# Side-chain swaps in a minibinder against a BrnT family toxin

A tyrosine, with an aromatic ring to pack against and a hydroxyl for hydrogen bonding, lies on a strand of this target, a BrnT family toxin from Eubacteriales. Both helices of an 85-residue minibinder reach it in the starting design. All structures and binding effects here are computed, not measured, and may be mistaken.

Target sequence (possibly one domain of the protein): MKVYQIGWTKDRINHIARHKIEPYEVEQVAFEDPHRLIMKVHVSYSDSNKFIYRLLGRTEGGRYLAFFFIPQGRGTVYPVTAREMDAAERRLYNANRR

Starting binder: EEEEEEGLSPEERERRRQMRALLDRFMRLDRQLSRYREMREAAAAAGGGLSPEEQAAFAALQQEAAATIKQIVDHAREEDRRRQQ

The predicted pose of the binder on its target:
């Protein structure tokens, strides 16, 4: 899975701003962090055709972000939300930097 | 220009409100599921597992989260279709 373009709208930008996150920070983690992790959000026992992905990455300023998105084809994604990583996510991200 | 909110119909405003509510619900469920996974790991380290009541609560949260994810995806795809027209 690769993310090449994020389909920002004003509503999505305003939403992540409440979490003190700017679009350029999400773009840094999605496009420029070579150690980013992308995974399906698994909440039950089966995969369906309808799932959200979670991207774990770091900004150039060193923030640890979790970015949630839905693929829309050709590497374009619908941005669902973004927040700072929790402790378990940071451990996962840092363990993967081998 | 400050008219962008005035360009939204009442129906469009309600759809955006509904999506924000779905996102809030998803984030709350995600934290609850994370707590149950940690509880299960701790119980396993002590040689046990979740109680039947805890397993039932965990399964109910999983179903609720799956339904919420489906609603978010449906809502996002419908929003995308409307923009393509």
């Amino acid at each position: 899975m690769k993310v090449y373009q994020i389909g920002w709208t004003k509503d999505r930008i305003n939403h992540i701003a409440r979490h003190k996150i700017e679009p350029y920070e999400v773009e840094q983690v999605a496009f420029e962090d070579p150690h980013r992790l992308i995974m399906k959000v698994h909440v039950s026992y089966s995969d369906s055709n309808k799932f959200i992905y979670r991207l774990l990455g770091r900004t150039e300023g060193g923030r640890y972000l979790a970015f949630f998105f839905i693929p829309q084809g050709r590497g374009t994604v619908y941005p669902v939300t973004a927040r700072e990583m929790d402790a378990a996510e940071r451990r996962l991200y840092n363990a993967n930097r081998r | 220009e400050e008219e962008e909110e005035e360009g939204l119909s009442p129906e469009e405003r309600e759809r955006r409100r509904q999506m924000r509510a779905l996102l809030d619900r998803f984030m709350r469920l995600d934290r609850q599921l994370s707590r149950y996974r940690e509880m299960r790991e701790a119980a396993a380290a002590a040689g046990g597992g979740l109680s039947p009541e805890e397993q039932a609560a965990f399964a109910a949260l999983q179903q609720e989260a799956a339904a919420t994810i489906k609603q978010i995806v449906d809502h996002a795809r419908e929003e995308d279709r409307r923009r393509q027209q």

Each variant is made from the best design so far, the incumbent, and compared with it. Swaps are always in the binder.

## Variant 1: p.Leu23Phe, p.Asp74Glu and p.Arg83Leu

What follows from one swap in the first helix and two in the second?

Prediction: This variant is expected to be a much weaker binder, so the starting design stays. Leu23 packs against target Val80, and the larger Phe also reaches target His15 and Tyr78. Glu74 loses the aspartate's salt bridge to target Lys50, while Leu83 gives up a marginal contact with target Thr9. No single swap can be blamed from this comparison.

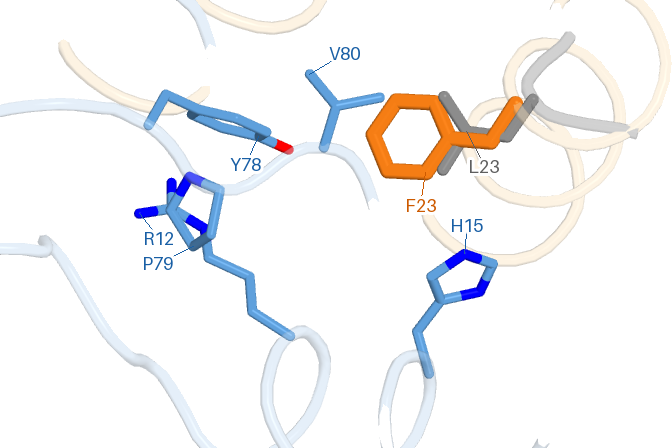
The p.Leu23Phe swap near target His15, Tyr78 and Val80, with the old side chain gray, the new one orange and target residues blue. In every panel, a dashed line is a polar contact in that particular model; the description keeps to bonds found in a majority of the models.

## Variant 2: p.Ala76Phe

How does an aromatic ring fare in the second helix?

Prediction: A weaker binder is expected, and the swap is dropped. Ala76 touches target Tyr78, and Phe adds target Ile70 and Gln72. However, binder Arg16, Met19 and Met27 lose their packing on target Asp11, Tyr78 and Thr81, respectively. In this background, fitting the ring may cost the first helix some of its hold.

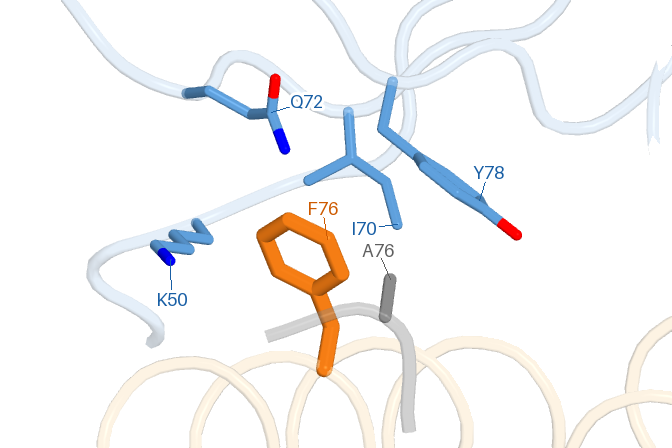
The p.Ala76Phe swap with target Lys50, Ile70, Gln72 and Tyr78.

## Variant 3: p.Asp74Glu

What does lengthening this acid do by itself?

Prediction: The variant is expected to be a weaker binder and is set aside. Asp74 packs on target Lys50 and pairs with its charge, whereas Glu makes no lasting contact. The extra methylene probably misplaces the carboxylate. Variant 1 falls further, suggesting that its other swaps add a cost.

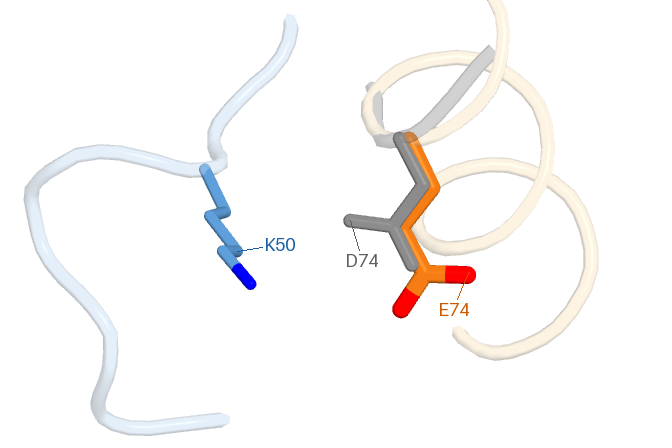
The p.Asp74Glu swap beside target Lys50.

## Variant 4: p.Glu79Asp

What about shortening an acid further along that helix?

Prediction: The result is expected to be a much weaker binder, leaving the incumbent in place. Glu79 hydrogen-bonds to target Tyr78, which Asp seems too short to reach. Binder Met19 and Ala76 also leave that tyrosine, and binder Val73 leaves target Ile70.

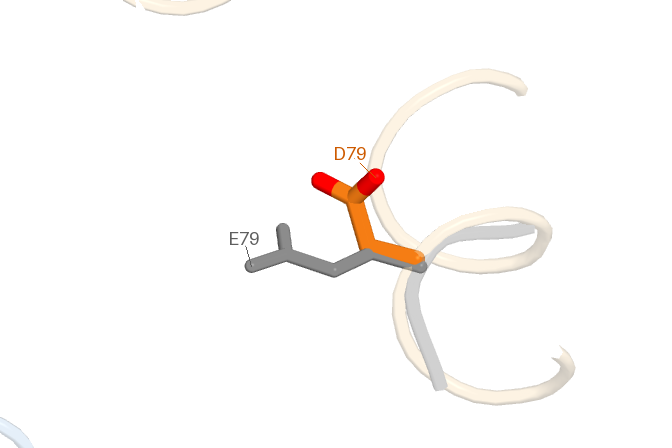
The p.Glu79Asp swap, with the old binder overlaid on the new pose.

## Variant 5: p.Leu33Ile

Does exchanging leucine for its isomer in the first helix matter?

Prediction: This is expected to be a weaker binder, so Leu stays. Leu33 packs on target Val43 and Ile does not, perhaps because branching nearer the backbone changes its reach. Binder Gln62 and Ala65 lose Val43 too, and binder Arg37 approaches the like charge of target Arg54.

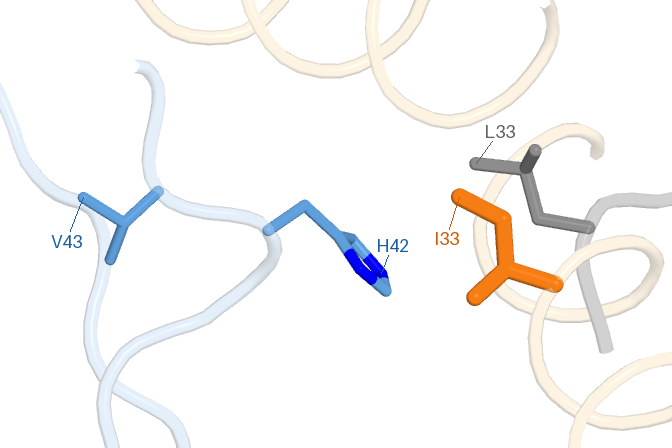
The p.Leu33Ile swap with target His42 and Val43.

## Variant 6: p.Leu23Thr

How does a small, polar residue do at position 23?

Prediction: The variant is expected to be a stronger binder and becomes the incumbent. Thr keeps the leucine's contact with target Val80 and adds packing and a hydrogen bond with target Arg12. Having both a methyl and a hydroxyl plausibly suits this mixed surface. Binder Gln62 and Ala65 again lose target Val43, so those contacts appear dispensable.

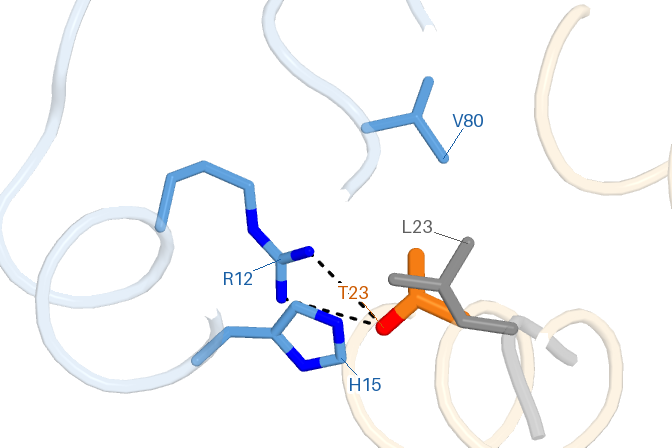
The p.Leu23Thr swap with target Arg12, His15 and Val80.

## Variant 7: p.Met27Asp

What happens when an acid replaces methionine one helical turn later?

Prediction: A stronger binder is expected, and Asp27 is carried forward alongside Thr23. Met packs against target His19, Thr81 and Arg83, whereas Asp hydrogen-bonds to target His15, His19 and Thr81. A compact carboxylate likely satisfies these polar groups better than a greasy chain can.

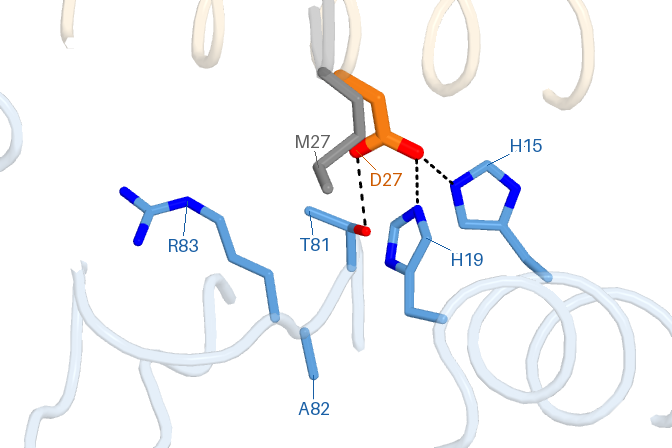
The p.Met27Asp swap with target His15, His19, Thr81 and Arg83.

## Variant 8: p.Asp24Glu, p.Asp27Leu and p.Val73Ala

What comes of replacing two first-helix aspartates and a second-helix valine?

Prediction: The combination is expected to be a much weaker binder and is discarded. Glu24 keeps a salt bridge to target Arg18 but loses the hydrogen bond to target His15. Leu27 merely packs on target Thr81, without the aspartate's hydrogen bonds. Val73 rests on target Lys50, Phe51 and Ile70, while Ala only grazes Ile70. Variant 7 makes position 27 a suspect, but these effects are not separated.

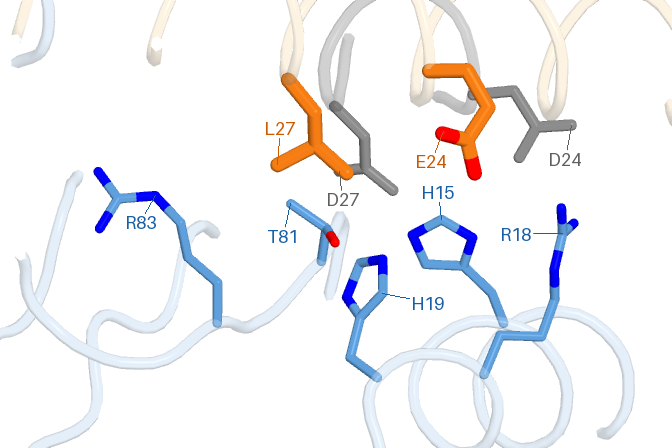
The p.Asp27Leu and p.Asp24Glu swaps with target His15, Arg18, His19 and Thr81.

## Variant 9: p.Glu41Leu, p.Lys70Ala and p.Ala76Phe

What if two charges are removed and the ring at position 76 returns?

Prediction: This variant is expected to be a stronger binder, and all three swaps enter the incumbent. In the first helix, Leu41 trades a salt bridge with target Arg91 for packing on that residue and target Ala87. Ala70 still touches target Lys50, but without placing a lysine's positive charge nearby. Phe76 packs on target Ile70, Gln72 and Tyr78, where Ala now only skims the first two.

The first-helix losses of variant 2 do not recur. The changed background may accommodate the ring, or the accompanying swaps may outweigh its cost. None can be credited alone.

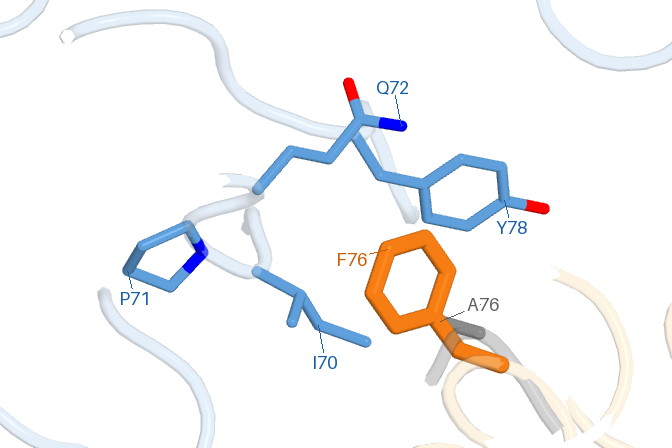
The p.Ala76Phe swap with target Ile70, Pro71, Gln72 and Tyr78.

## Variant 10: p.Asp80Gln

Does an amide in place of this second-helix acid change anything?

Prediction: Binding is expected to be about the same, and the incumbent stays. Both side chains only brush target Gln72, so the charge probably contributes little.

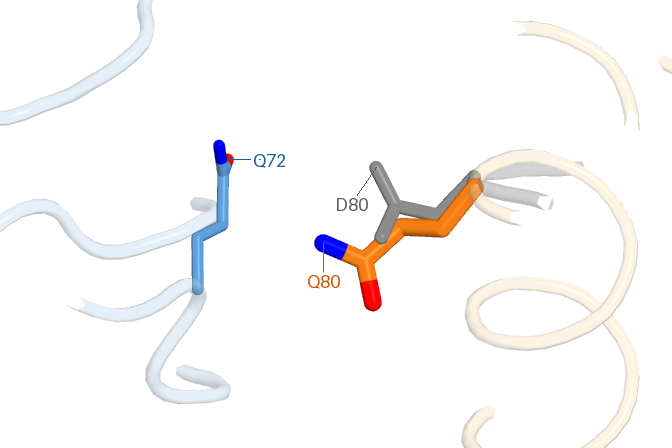
The p.Asp80Gln swap beside target Gln72.

## Variant 11: p.Ala42Glu, p.Glu64Gln and p.Ala66Gly

What do these swaps, spread over both helices, do together?

Prediction: A comparable binder is expected, and none is kept. Positions 42 and 64 have no persistent target contact before or after. Gly66 gains only a faint touch on target Val43 and Ser44.

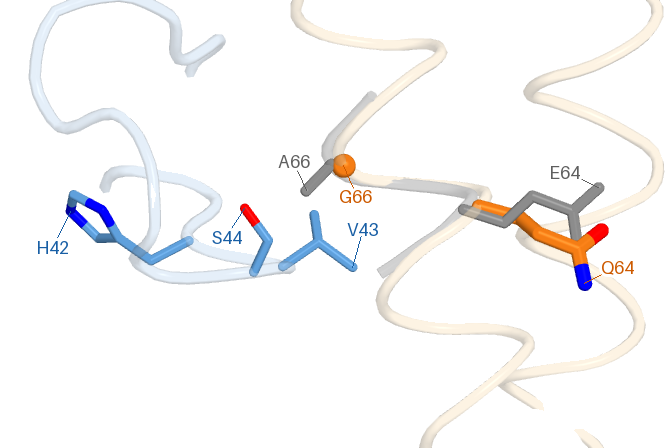
The p.Ala66Gly and p.Glu64Gln swaps with target His42, Val43 and Ser44.

## Variant 12: p.Arg28Asp

What does reversing this first-helix charge do?

Prediction: The variant is expected to be an equally strong binder, roughly, and Arg stays. Neither residue engages the target, although neighboring binder Asp27 does. Adjacent positions on a helix point in different directions.

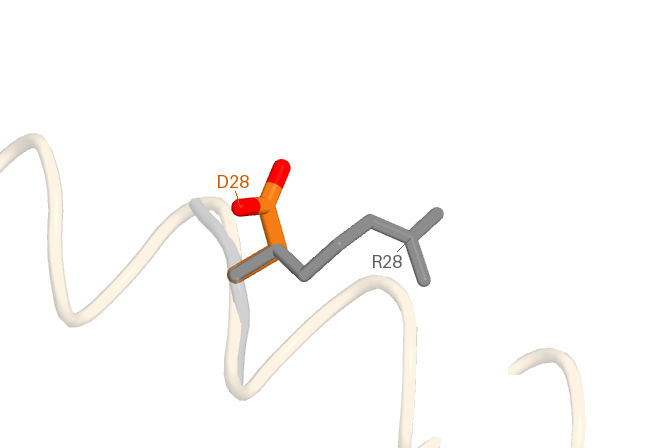
The p.Arg28Asp swap, with no target residue close enough to draw.

## Variant 13: p.Glu5Asp, p.Ala66Gly and p.Asp80Gln

How does a swap in the N-terminal loop combine with two in the second helix?

Prediction: Little change in binding is expected, so the incumbent holds. Glu5 lies near the like charge of target Asp11, and Asp avoids this, to no evident benefit. Gly66 and Gln80 merely graze target Val43 and Gln72, respectively.

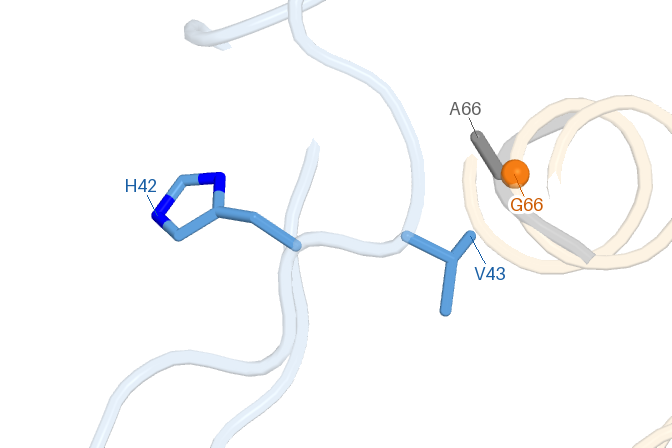
The p.Ala66Gly swap with target His42 and Val43.

## Variant 14: p.Ala66Gly

What does the glycine do alone?

Prediction: This is expected to be neither a stronger nor a weaker binder, and it is not adopted. Ala66 has no stable contact, and Gly comes only fleetingly near target Val43. The methyl group seems unimportant here.

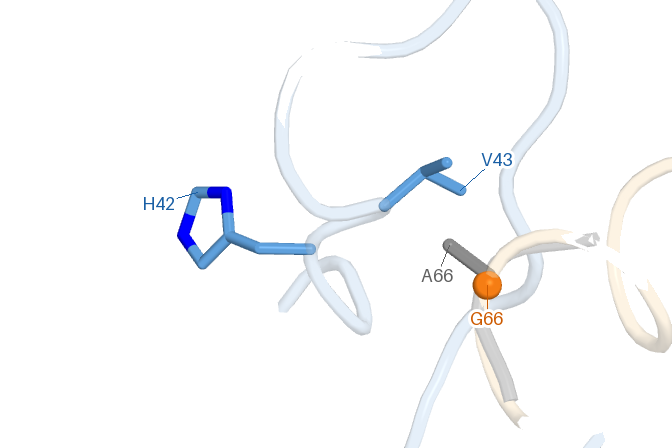
The lone p.Ala66Gly swap near target His42 and Val43.

## Variant 15: p.Glu4Ala

What happens when this loop acid is trimmed?

Prediction: A similar binder is expected, so Glu remains. Packing shifts from target Thr9 to target Lys10, as might suit a flexible tail with no fixed resting place.

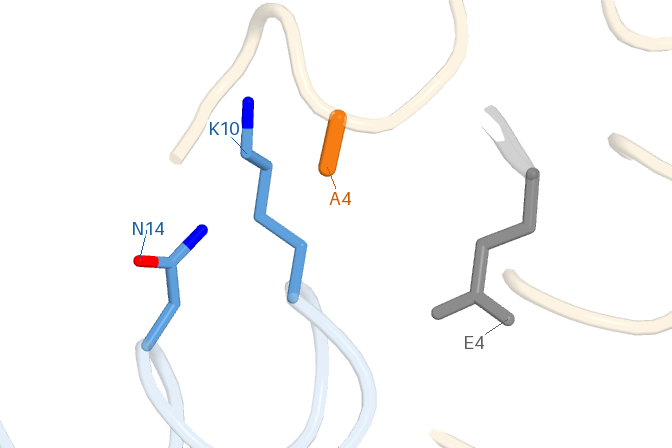
The p.Glu4Ala swap with target Lys10 and Asn14, the old binder overlaid on the new pose.

## Variant 16: p.Asp24Lys

What follows from reversing the charge at position 24?

Prediction: Binding is expected to be essentially unchanged, and Asp is retained. Lys loses the salt bridge to target Arg18 and finds no new partner. That pairing may be worth little, or may be offset as binder Arg37 moves away from target Arg54. The contacts do not settle which.

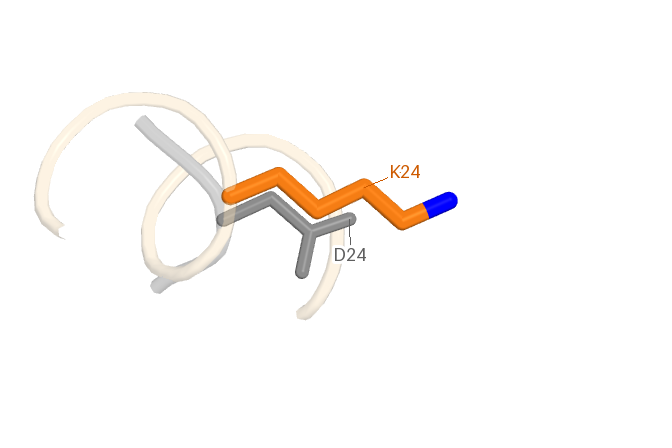
The p.Asp24Lys swap, with the old binder overlaid on the new pose.

## Variant 17: p.Glu1Tyr

How does an aromatic residue fare at the N terminus?

Prediction: The variant is expected to be about as strong a binder as the incumbent, which stays. Tyr packs on target Lys10, where Glu has no steady partner, but a contact from a loose chain end probably adds little.

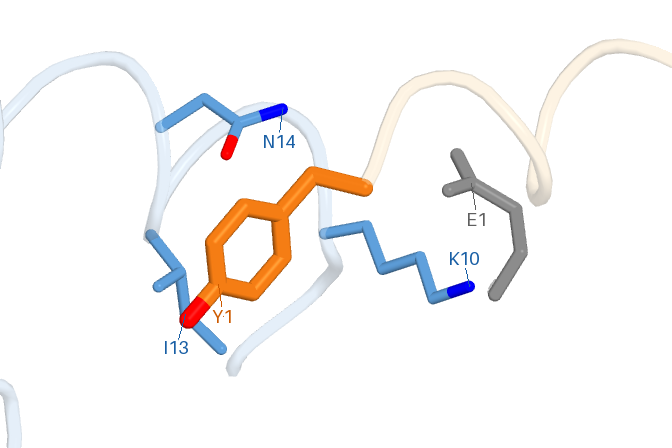
The p.Glu1Tyr swap with target Lys10, Ile13 and Asn14, the old binder overlaid on the new pose.

## The resulting design

The best design is variant 9, carrying p.Leu23Thr, p.Met27Asp, p.Glu41Leu, p.Lys70Ala and p.Ala76Phe. It is expected to be a much stronger binder than the starting design, and its interface is modelled with confidence.

Final binder: EEEEEEGLSPEERERRRQMRALTDRFDRLDRQLSRYREMRLAAAAAGGGLSPEEQAAFAALQQEAAATIAQIVDHFREEDRRRQQ

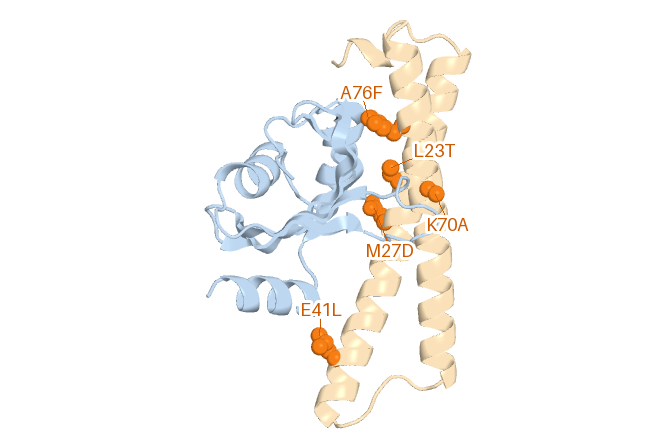
The final complex, with the target pale blue, the binder pale orange and side chains that differ from the start as orange spheres.

## What this target wants

On the binder's first helix, the predictions favor compact polar residues: Thr23 against target Arg12, and Asp27 against target His15, His19 and Thr81. Each improves predicted binding as a single swap. Around them, binder Arg20, Asp30 and Arg37 form salt bridges with target Asp11, Arg83 and Asp86, respectively, though none is tested by a swap.

Nonpolar side chains cover the target's strands and adjoining loop. Binder Phe26 meets target Ile52 and Phe68, binder Ile69 and Val73 meet target Phe51, and binder Ile72 meets target Val80. Leu41, Ala70 and Phe76 are favored as a set, although Phe76 alone is predicted to weaken the starting design.

The predictions also favor keeping Asp74 for target Lys50, along with Glu79 and Leu33. Conservative swaps at these positions fare worse in the starting background, though the last two residues make no steady contact in the final model. They argue against assuming that similar side chains are interchangeable, or that more bulk means tighter binding. The swaps tried in the N-terminal loop and at binder positions 28, 42, 64, 66 and 80 offer little predicted gain.